The target is Holliday junction resolvase.

Target sequence: MKRTKKATKKRSITRASAKDKGRRLQQMICQKASELTGLPWGKDEPIESRPMGQSGVDVRLDTEARKLFPFSVEAKWQESWDVPGWIRQAQTNEMKDTDWLLVVKRSHSSPVCIMDMETFFELLSRSQEVKS

Starting nanobody, numbered sequentially along its chain: QVQLQESGGGLVQPGGSLRLSCAASGSLFGIYTMGWYRQTPGNQRELVATITSSGTAYYADSLKGRFTISRENAENTVYLQMNSLKPEDTAIYYCKYLVSLGRYLILGYWGQGTQVTVSS

Co-folded model of the target and the binder:
Amino acid sequence: MKRTKKATKKRSITRASAKDKGRRLQQMICQKASELTGLPWGKDEPIESRPMGQSGVDVRLDTEARKLFPFSVEAKWQESWDVPGWIRQAQTNEMKDTDWLLVVKRSHSSPVCIMDMETFFELLSRSQEVKS
Amino acid sequence: QVQLQESGGGLVQPGGSLRLSCAASGSLFGIYTMGWYRQTPGNQRELVATITSSGTAYYADSLKGRFTISRENAENTVYLQMNSLKPEDTAIYYCKYLVSLGRYLILGYWGQGTQVTVSS
């Protein structure tokens, strides 16, 4: 029985593969926003990953989605982190009536979020107001 | 204290129809979306349909136009009309309301679930 190279060998990392990681992270975030809001994601949907070569937030939200998920997302899948630079980029891309959210990922690790400290405590405070 | 209650489930033959409804037991203000989800044993709940406060409806692609979601805002009630039912539609169906009380305060309310069984 013949064994294929694909069954026993990892594919090499290329520039195209690195661009795919960025797109995949954006799509993972769109999927989670979709699960949270019950709104679909995809091309021309209320939730959409930013097309390659376009500027602005990495997750595009229409008016209804923005009410349910009021975050301007910056997404980075890289092994070396430039947190100060990425925070400035997230702040620059922040849309009106949203707050920035930086999502970062390394290969073989779960994505993590970096956000404004005051926004985080506001979220927690409001979550406690609803226990009834 | 708000509770959501589904009704309209049951046993139906393939090709049949059921109409699910979901109503809140208390006053709810600021409802953004109402939706229906379903769950089979061993799997996570999957979205079936969502309807926004403006009346725009969204459906999972797998339904192929067999289900229709609608809402009655005066009674805070959501409906799911299910036609041409298939055995793979057998699941527990849950309603979910998303309520906004302000920026960052979006609450999810879930119903208790109603069984739909499609069998010969």

All structures and changes in binding described here are computed predictions, and none has been checked by experiment.

## Variant 1: T52R+Y58H

Q: In the binder's CDR2 loop, Thr52 rests against target Glu64, and Tyr58 against target Leu39, Pro40 and Pro46. What do arginine and histidine do here?

A: Predicted affinity decreases, so the starting design remains the baseline. No reliable binding pose emerges, which leaves the cause unclear.

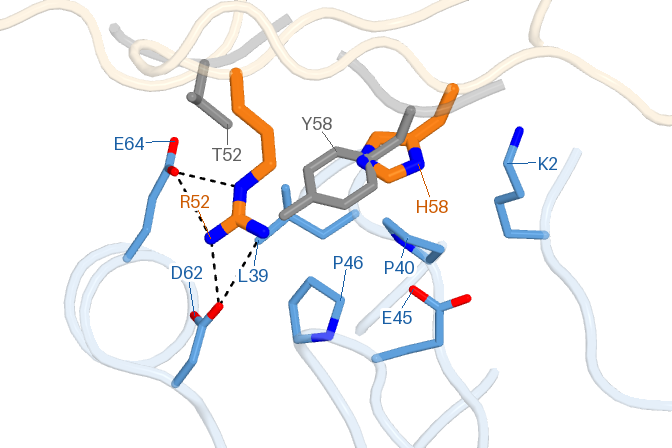
T52R+Y58H, with old side chains in gray, new ones in orange, and target residues including Pro40, Pro46 and Glu64 in blue. Each close-up shows one of several predicted models, with close polar atoms joined by dashes; the text goes by what most predictions agree on, which may be fewer bonds.

## Variant 2: T50P+Y58Q

Q: Binder Thr50, in CDR2, hydrogen-bonds to the backbone of target Gly38. What if it becomes proline while glutamine replaces Tyr58 beside the target's prolines?

A: Predicted affinity decreases sharply, and the binder cannot be placed with confidence. Proline lacks threonine's hydroxyl and glutamine lacks tyrosine's ring, so either swap could be responsible.

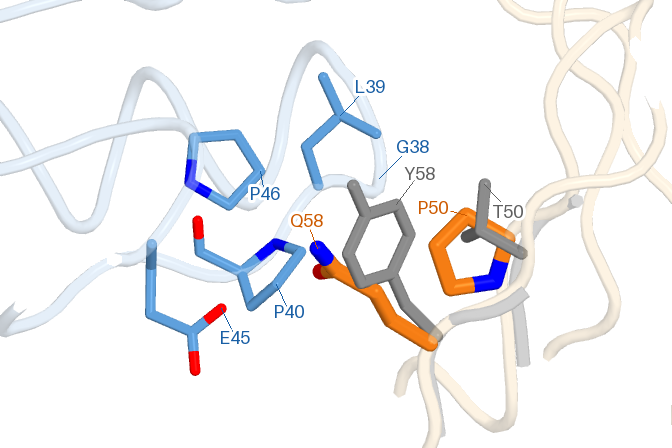
T50P+Y58Q laid onto the baseline pose, near target Gly38, Pro40 and Pro46.

## Variant 3: L98V+L105D

Q: In the binder's CDR3, Leu98 touches target Thr37 and Leu68, and Leu105 touches target Arg126. How do a smaller valine and an acidic aspartate fare?

A: Predicted affinity increases, and both swaps enter the baseline. Val98 keeps only the Thr37 contact, while Asp105 has no steady partner. The binder shifts, letting its Thr33 hydrogen-bond to the backbone of target Thr37 and touch Leu39. The gain may come from this new seating more than from either side chain's own contacts.

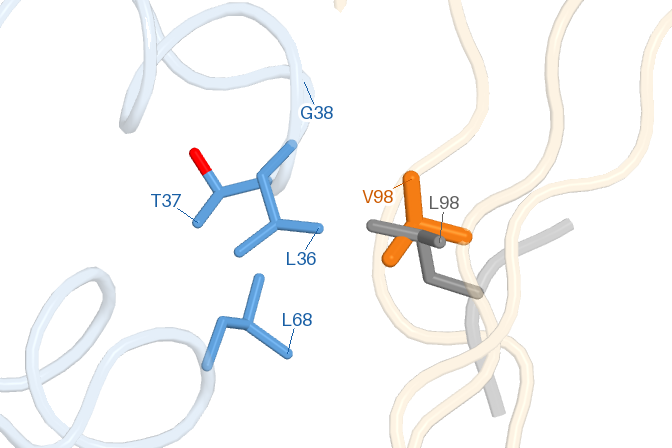
L98V beside target Leu36, Thr37, Gly38 and Leu68.

## Variant 4: S100A+L107H

Q: Binder Ser100 only grazes target Leu68, and Leu107, also in CDR3, now has no lasting contact. Do alanine and histidine make a difference?

A: Predicted affinity is about unchanged, and the baseline stays. Ala100 still only brushes Leu68, His107 reaches target Val130, and binder Arg103 meets target Thr98. These added contacts seem to count for little.

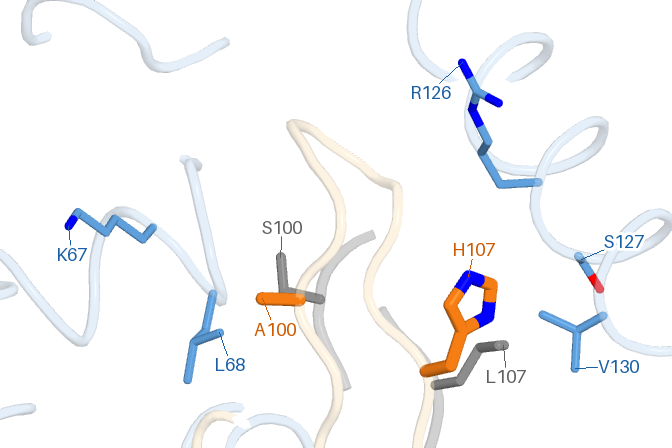
S100A+L107H with target Lys67, Leu68 and Val130.

## Variant 5: Y58G+R103K

Q: Binder Tyr58 now covers target Pro40 and Pro46 and hydrogen-bonds to Glu64. In CDR3, Arg103 forms a salt bridge with target Asp99 and a hydrogen bond to the Asp97 backbone. What follows from glycine and lysine?

A: There is a large decrease in predicted affinity, with no dependable pose. Glycine removes the ring entirely, while lysine keeps the charge but loses arginine's broad hydrogen-bonding head. Both losses could matter.

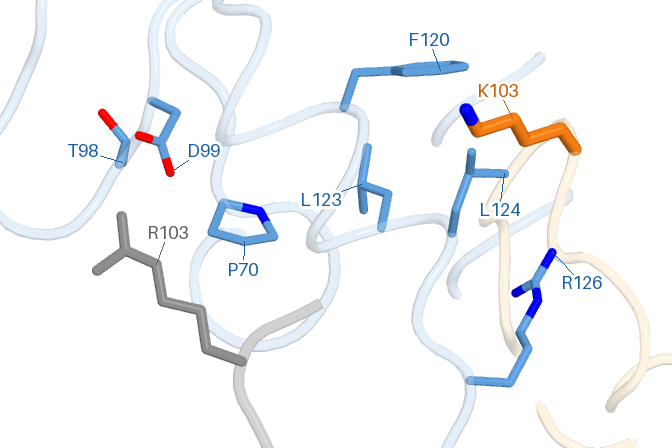
R103K laid onto the baseline pose, with target Pro70, Thr98 and Asp99.

## Variant 6: V98N+R103A

Q: Binder Val98 leans on target Thr37, and Arg103 pairs with target Asp99. What happens with asparagine and alanine in their places?

A: Predicted affinity decreases steeply, and the binder's position is uncertain. Alanine cannot make a salt bridge, and asparagine puts a polar group at a packing contact. Their separate effects are unknown.

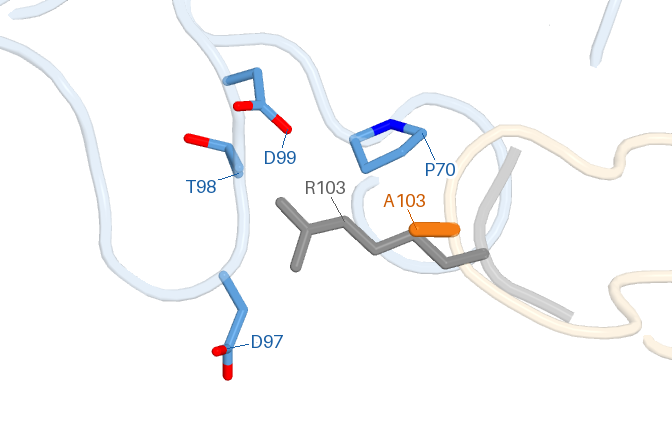
R103A near target Pro70, Asp97, Thr98 and Asp99.

## Variant 7: T56F+I106M

Q: The binder's CDR2 Thr56 skims target Glu64, while its CDR3 Ile106 sits against target Leu36 and Leu68. How do phenylalanine and methionine compare?

A: The pair greatly decreases predicted affinity and yields no trustworthy pose. A bulky ring beside Glu64 or a more flexible chain against the leucines might fit poorly, but there are no contacts to judge by.

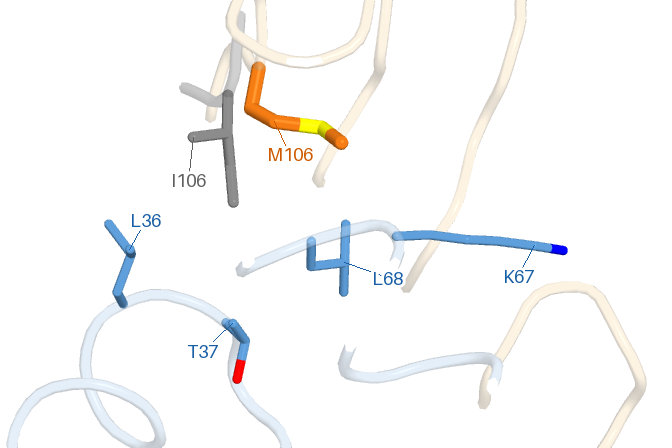
I106M with target Leu36, Thr37, Lys67 and Leu68.

## Variant 8: I31T+S100A

Q: Ile31, in the binder's CDR1, makes no steady contact, and Ser100 lightly touches target Leu68. What do threonine and alanine bring?

A: Predicted affinity increases, and both swaps are carried forward. In a shifted pose, Thr31 meets target Glu64, Lys67 and Leu68, taking over the last two from binder Tyr32. Ala100 touches Lys67, and the backbone of binder Ser54 hydrogen-bonds to Glu64. Since S100A brought no gain in variant 4, Thr31 is the likelier contributor, though it is never tested alone.

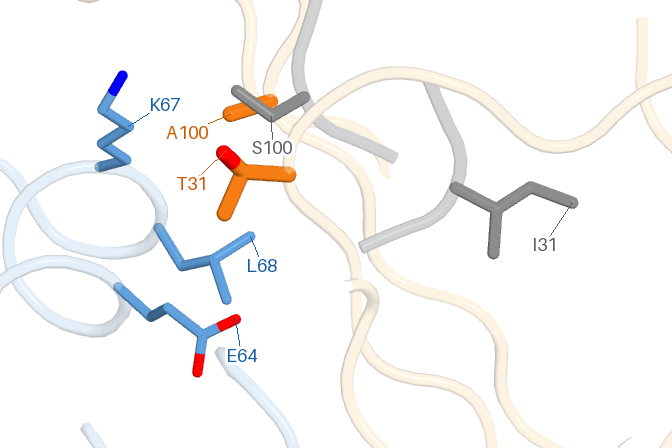
I31T+S100A by target Glu64, Lys67 and Leu68, with the old binder laid onto the new pose.

## Variant 9: Y104N+L107Q

Q: Binder Tyr104, in CDR3, hydrogen-bonds to target Asp99 and lies against the helix bearing Thr119, Glu122 and Leu123. Binder Leu107 now touches target Val130. What if both become amides?

A: Predicted affinity decreases markedly, with no convincing pose. Asparagine is probably too short to span the target's strand and helix as tyrosine does, although L107Q may also contribute.

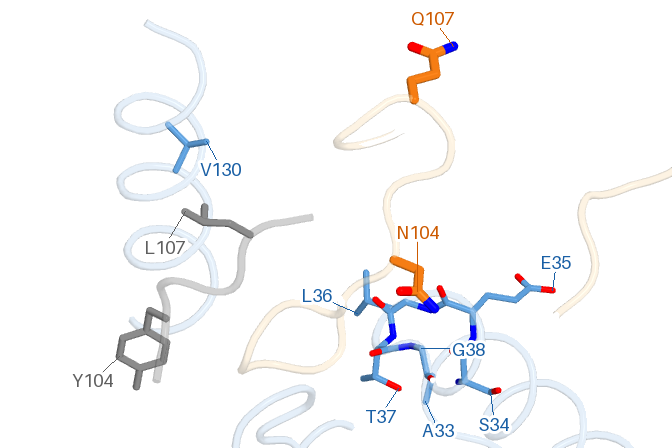
Y104N+L107Q laid onto the baseline pose, with target Glu35, Leu36, Thr37 and Val130.

## Variant 10: K96L+I106V

Q: In CDR3, binder Lys96 hydrogen-bonds to the backbone of target Glu35 and Leu36, and Ile106 contacts target Leu68 and Pro70. What is the effect of leucine and valine?

A: Predicted affinity decreases. Leu96 scarcely reaches target Glu35 and Gly38, and Val106 keeps Leu68 but loses Pro70. Lysine's amine plausibly suits the exposed carbonyls at the end of the target's helix, to which a leucine side chain cannot bond. Reduced packing at 106 may add to the loss.

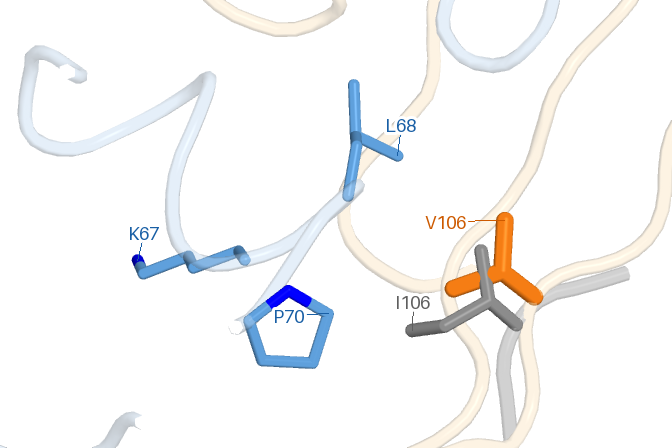
I106V beside target Lys67, Leu68 and Pro70.

## Variant 11: Y58N+V98L

Q: Binder Tyr58 lies on target Pro40 and Pro46, and Val98 on target Thr37. How does asparagine at 58 combine with the original leucine at 98?

A: A large decrease in predicted affinity follows, and the pose is unresolved. Losing the ring may cost packing against the prolines, and leucine may not suit the binder's shifted position.

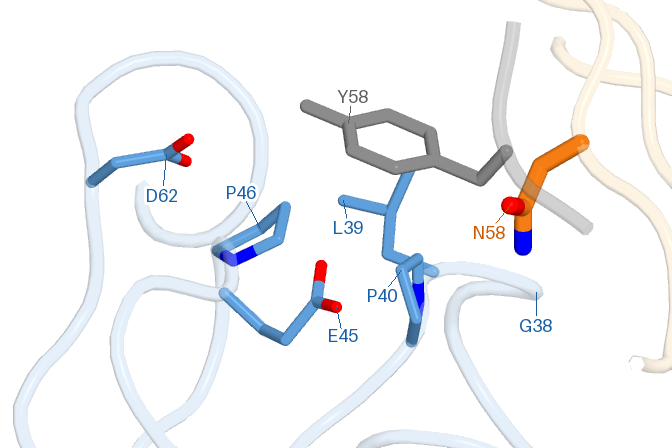
Y58N near target Leu39, Pro40 and Pro46.

## Variant 12: T52N+A100Q

Q: Binder Thr52 hydrogen-bonds to target Glu64, and Ala100 touches target Lys67. What comes of two longer, polar side chains?

A: Predicted affinity decreases strongly. Asn52 keeps the Glu64 bond, and Gln100 bonds to the Lys67 backbone and touches target Leu68. However, binder Thr31 loses its contacts with Glu64, Lys67 and Leu68. The longer side chains may push CDR1 off this helix, outweighing the new hydrogen bond.

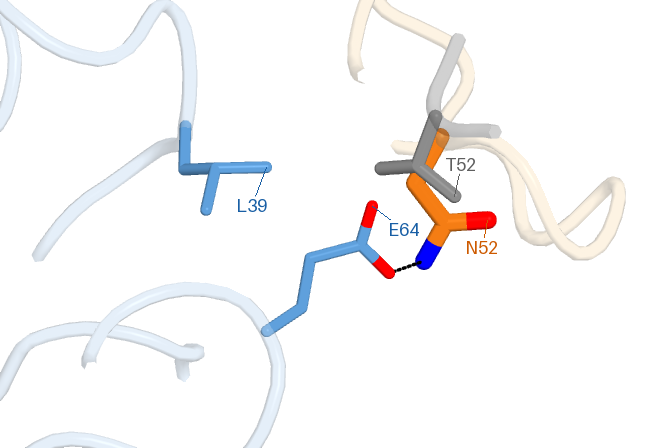
T52N with target Leu39 and Glu64.

## Variant 13: T33H+T52N

Q: Binder Thr33, in CDR1, bonds to the backbone of target Thr37 and touches Leu39, while Thr52 bonds to target Glu64. How do histidine and asparagine perform?

A: Predicted affinity decreases a great deal, and no clear pose is found. Both can form hydrogen bonds, so size or geometry may be the obstacle.

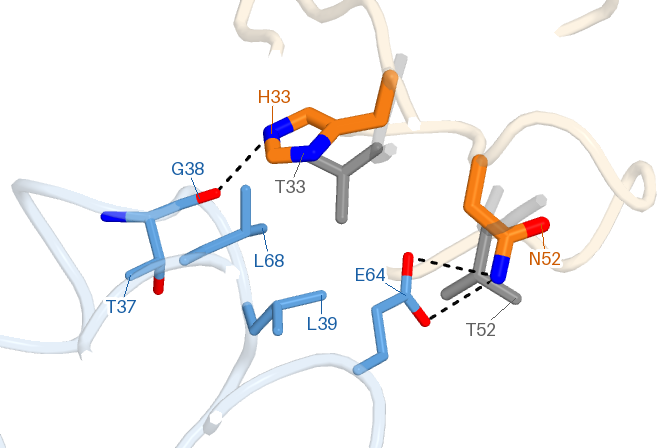
T33H+T52N near target Thr37, Leu39 and Glu64.

## Variant 14: T33Q+I106W

Q: Binder Thr33 holds target Thr37 and Leu39, and Ile106 rests on target Leu68 and Pro70. What if they grow into glutamine and tryptophan?

A: The swaps sharply decrease predicted affinity. Gln33 keeps the backbone bond but loses Leu39, while Trp106 adds target Leu123 and a bond to the Lys67 backbone. Elsewhere, binder Thr31 leaves target Glu64 and Leu68, and binder Thr52 loses its Glu64 bond. The extra bulk appears to gain local contacts at the expense of other loops.

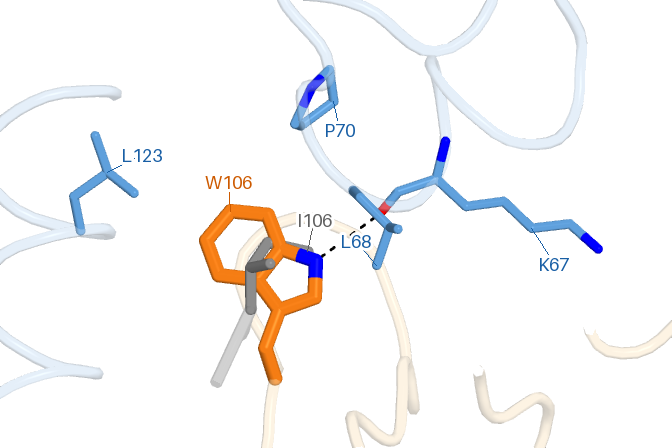
I106W among target Lys67, Leu68, Pro70 and Leu123.

## Variant 15: I106L+L107H

Q: Binder Ile106 touches target Leu68 and Pro70, and Leu107 touches target Val130. What results from leucine and histidine?

A: Predicted affinity increases, making this the baseline. Leu106 settles against target Leu36 and Leu68, and His107 has no stable contact. Binder Tyr104 gains target Pro70 and Phe71, and binder Arg103 gains target Thr98. Leucine's different branching may seat CDR3 better without adding bulk, although a role for His107 cannot be excluded.

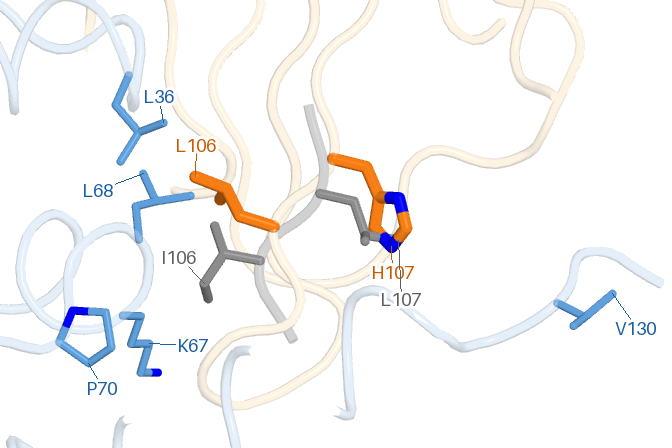
I106L+L107H with target Leu36, Leu68, Pro70 and Val130.

## Variant 16: T31V+V98L

Q: Binder Thr31 lies against target Lys67 and Leu68, and Val98 against target Thr37. What happens with valine at 31 and leucine at 98?

A: Predicted affinity decreases substantially. Val31 has no steady contact, and binder Tyr32 takes its place on the helix. Leu98 still reaches Thr37, but binder Thr33 loses its bond there and its packing on target Gly38 and Leu39. This mirrors variant 3, suggesting that leucine at 98 keeps Thr33 from seating.

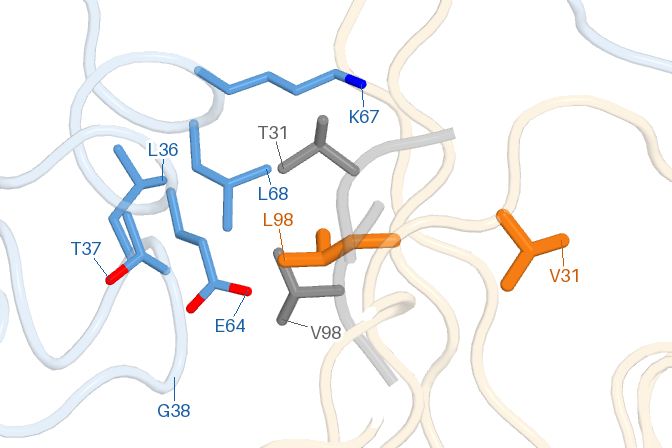
T31V+V98L near target Thr37, Gly38, Lys67 and Leu68.

## What this target wants

The best design is variant 15, which carries I31T+L98V+S100A+L105D+I106L+L107H. Its predicted affinity is far above that of the starting nanobody, and its interface is modelled with moderate confidence.

Final sequence: QVQLQESGGGLVQPGGSLRLSCAASGSLFGTYTMGWYRQTPGNQRELVATITSSGTAYYADSLKGRFTISRENAENTVYLQMNSLKPEDTAIYYCKYVVALGRYDLHGYWGQGTQVTVSS

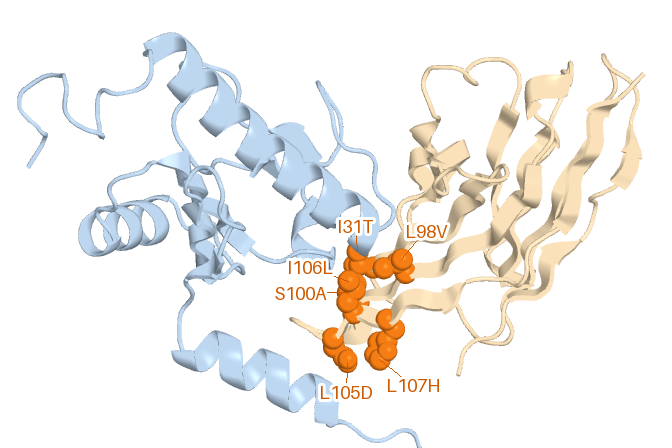
The whole final complex, with the target pale blue, the binder pale orange and the side chains that differ from the start as orange spheres.

Every variant pairs two swaps, so preferences at single positions are inferences. In the binder's CDR3, the predictions favor Arg103 for its salt bridge to target Asp99, and Tyr104 for bonding to the same residue while packing from Pro70 and Phe71 across to Leu123. They also favor binder Lys96 as a donor to the target's Glu35 backbone, a compact valine at 98 against target Thr37, and leucine at 106 against target Leu36 and Leu68.

In CDR1 and CDR2, the predictions favor small hydroxyl-bearing side chains: Thr31 against target Lys67 and Leu68, Thr33 at the backbone of target Thr37, and Thr52, Ser53 and Ser54 around target Glu64. Binder Tyr58 supplies a ring for target Pro40 and Pro46, and every variant replacing it loses predicted affinity.

The predictions argue against replacing binder Tyr58, Arg103 or Tyr104, and against bulkier side chains at 33, 52, 98, 100 or 106. A larger residue can add contacts of its own and still accompany a decrease in predicted affinity when neighboring loops lose theirs.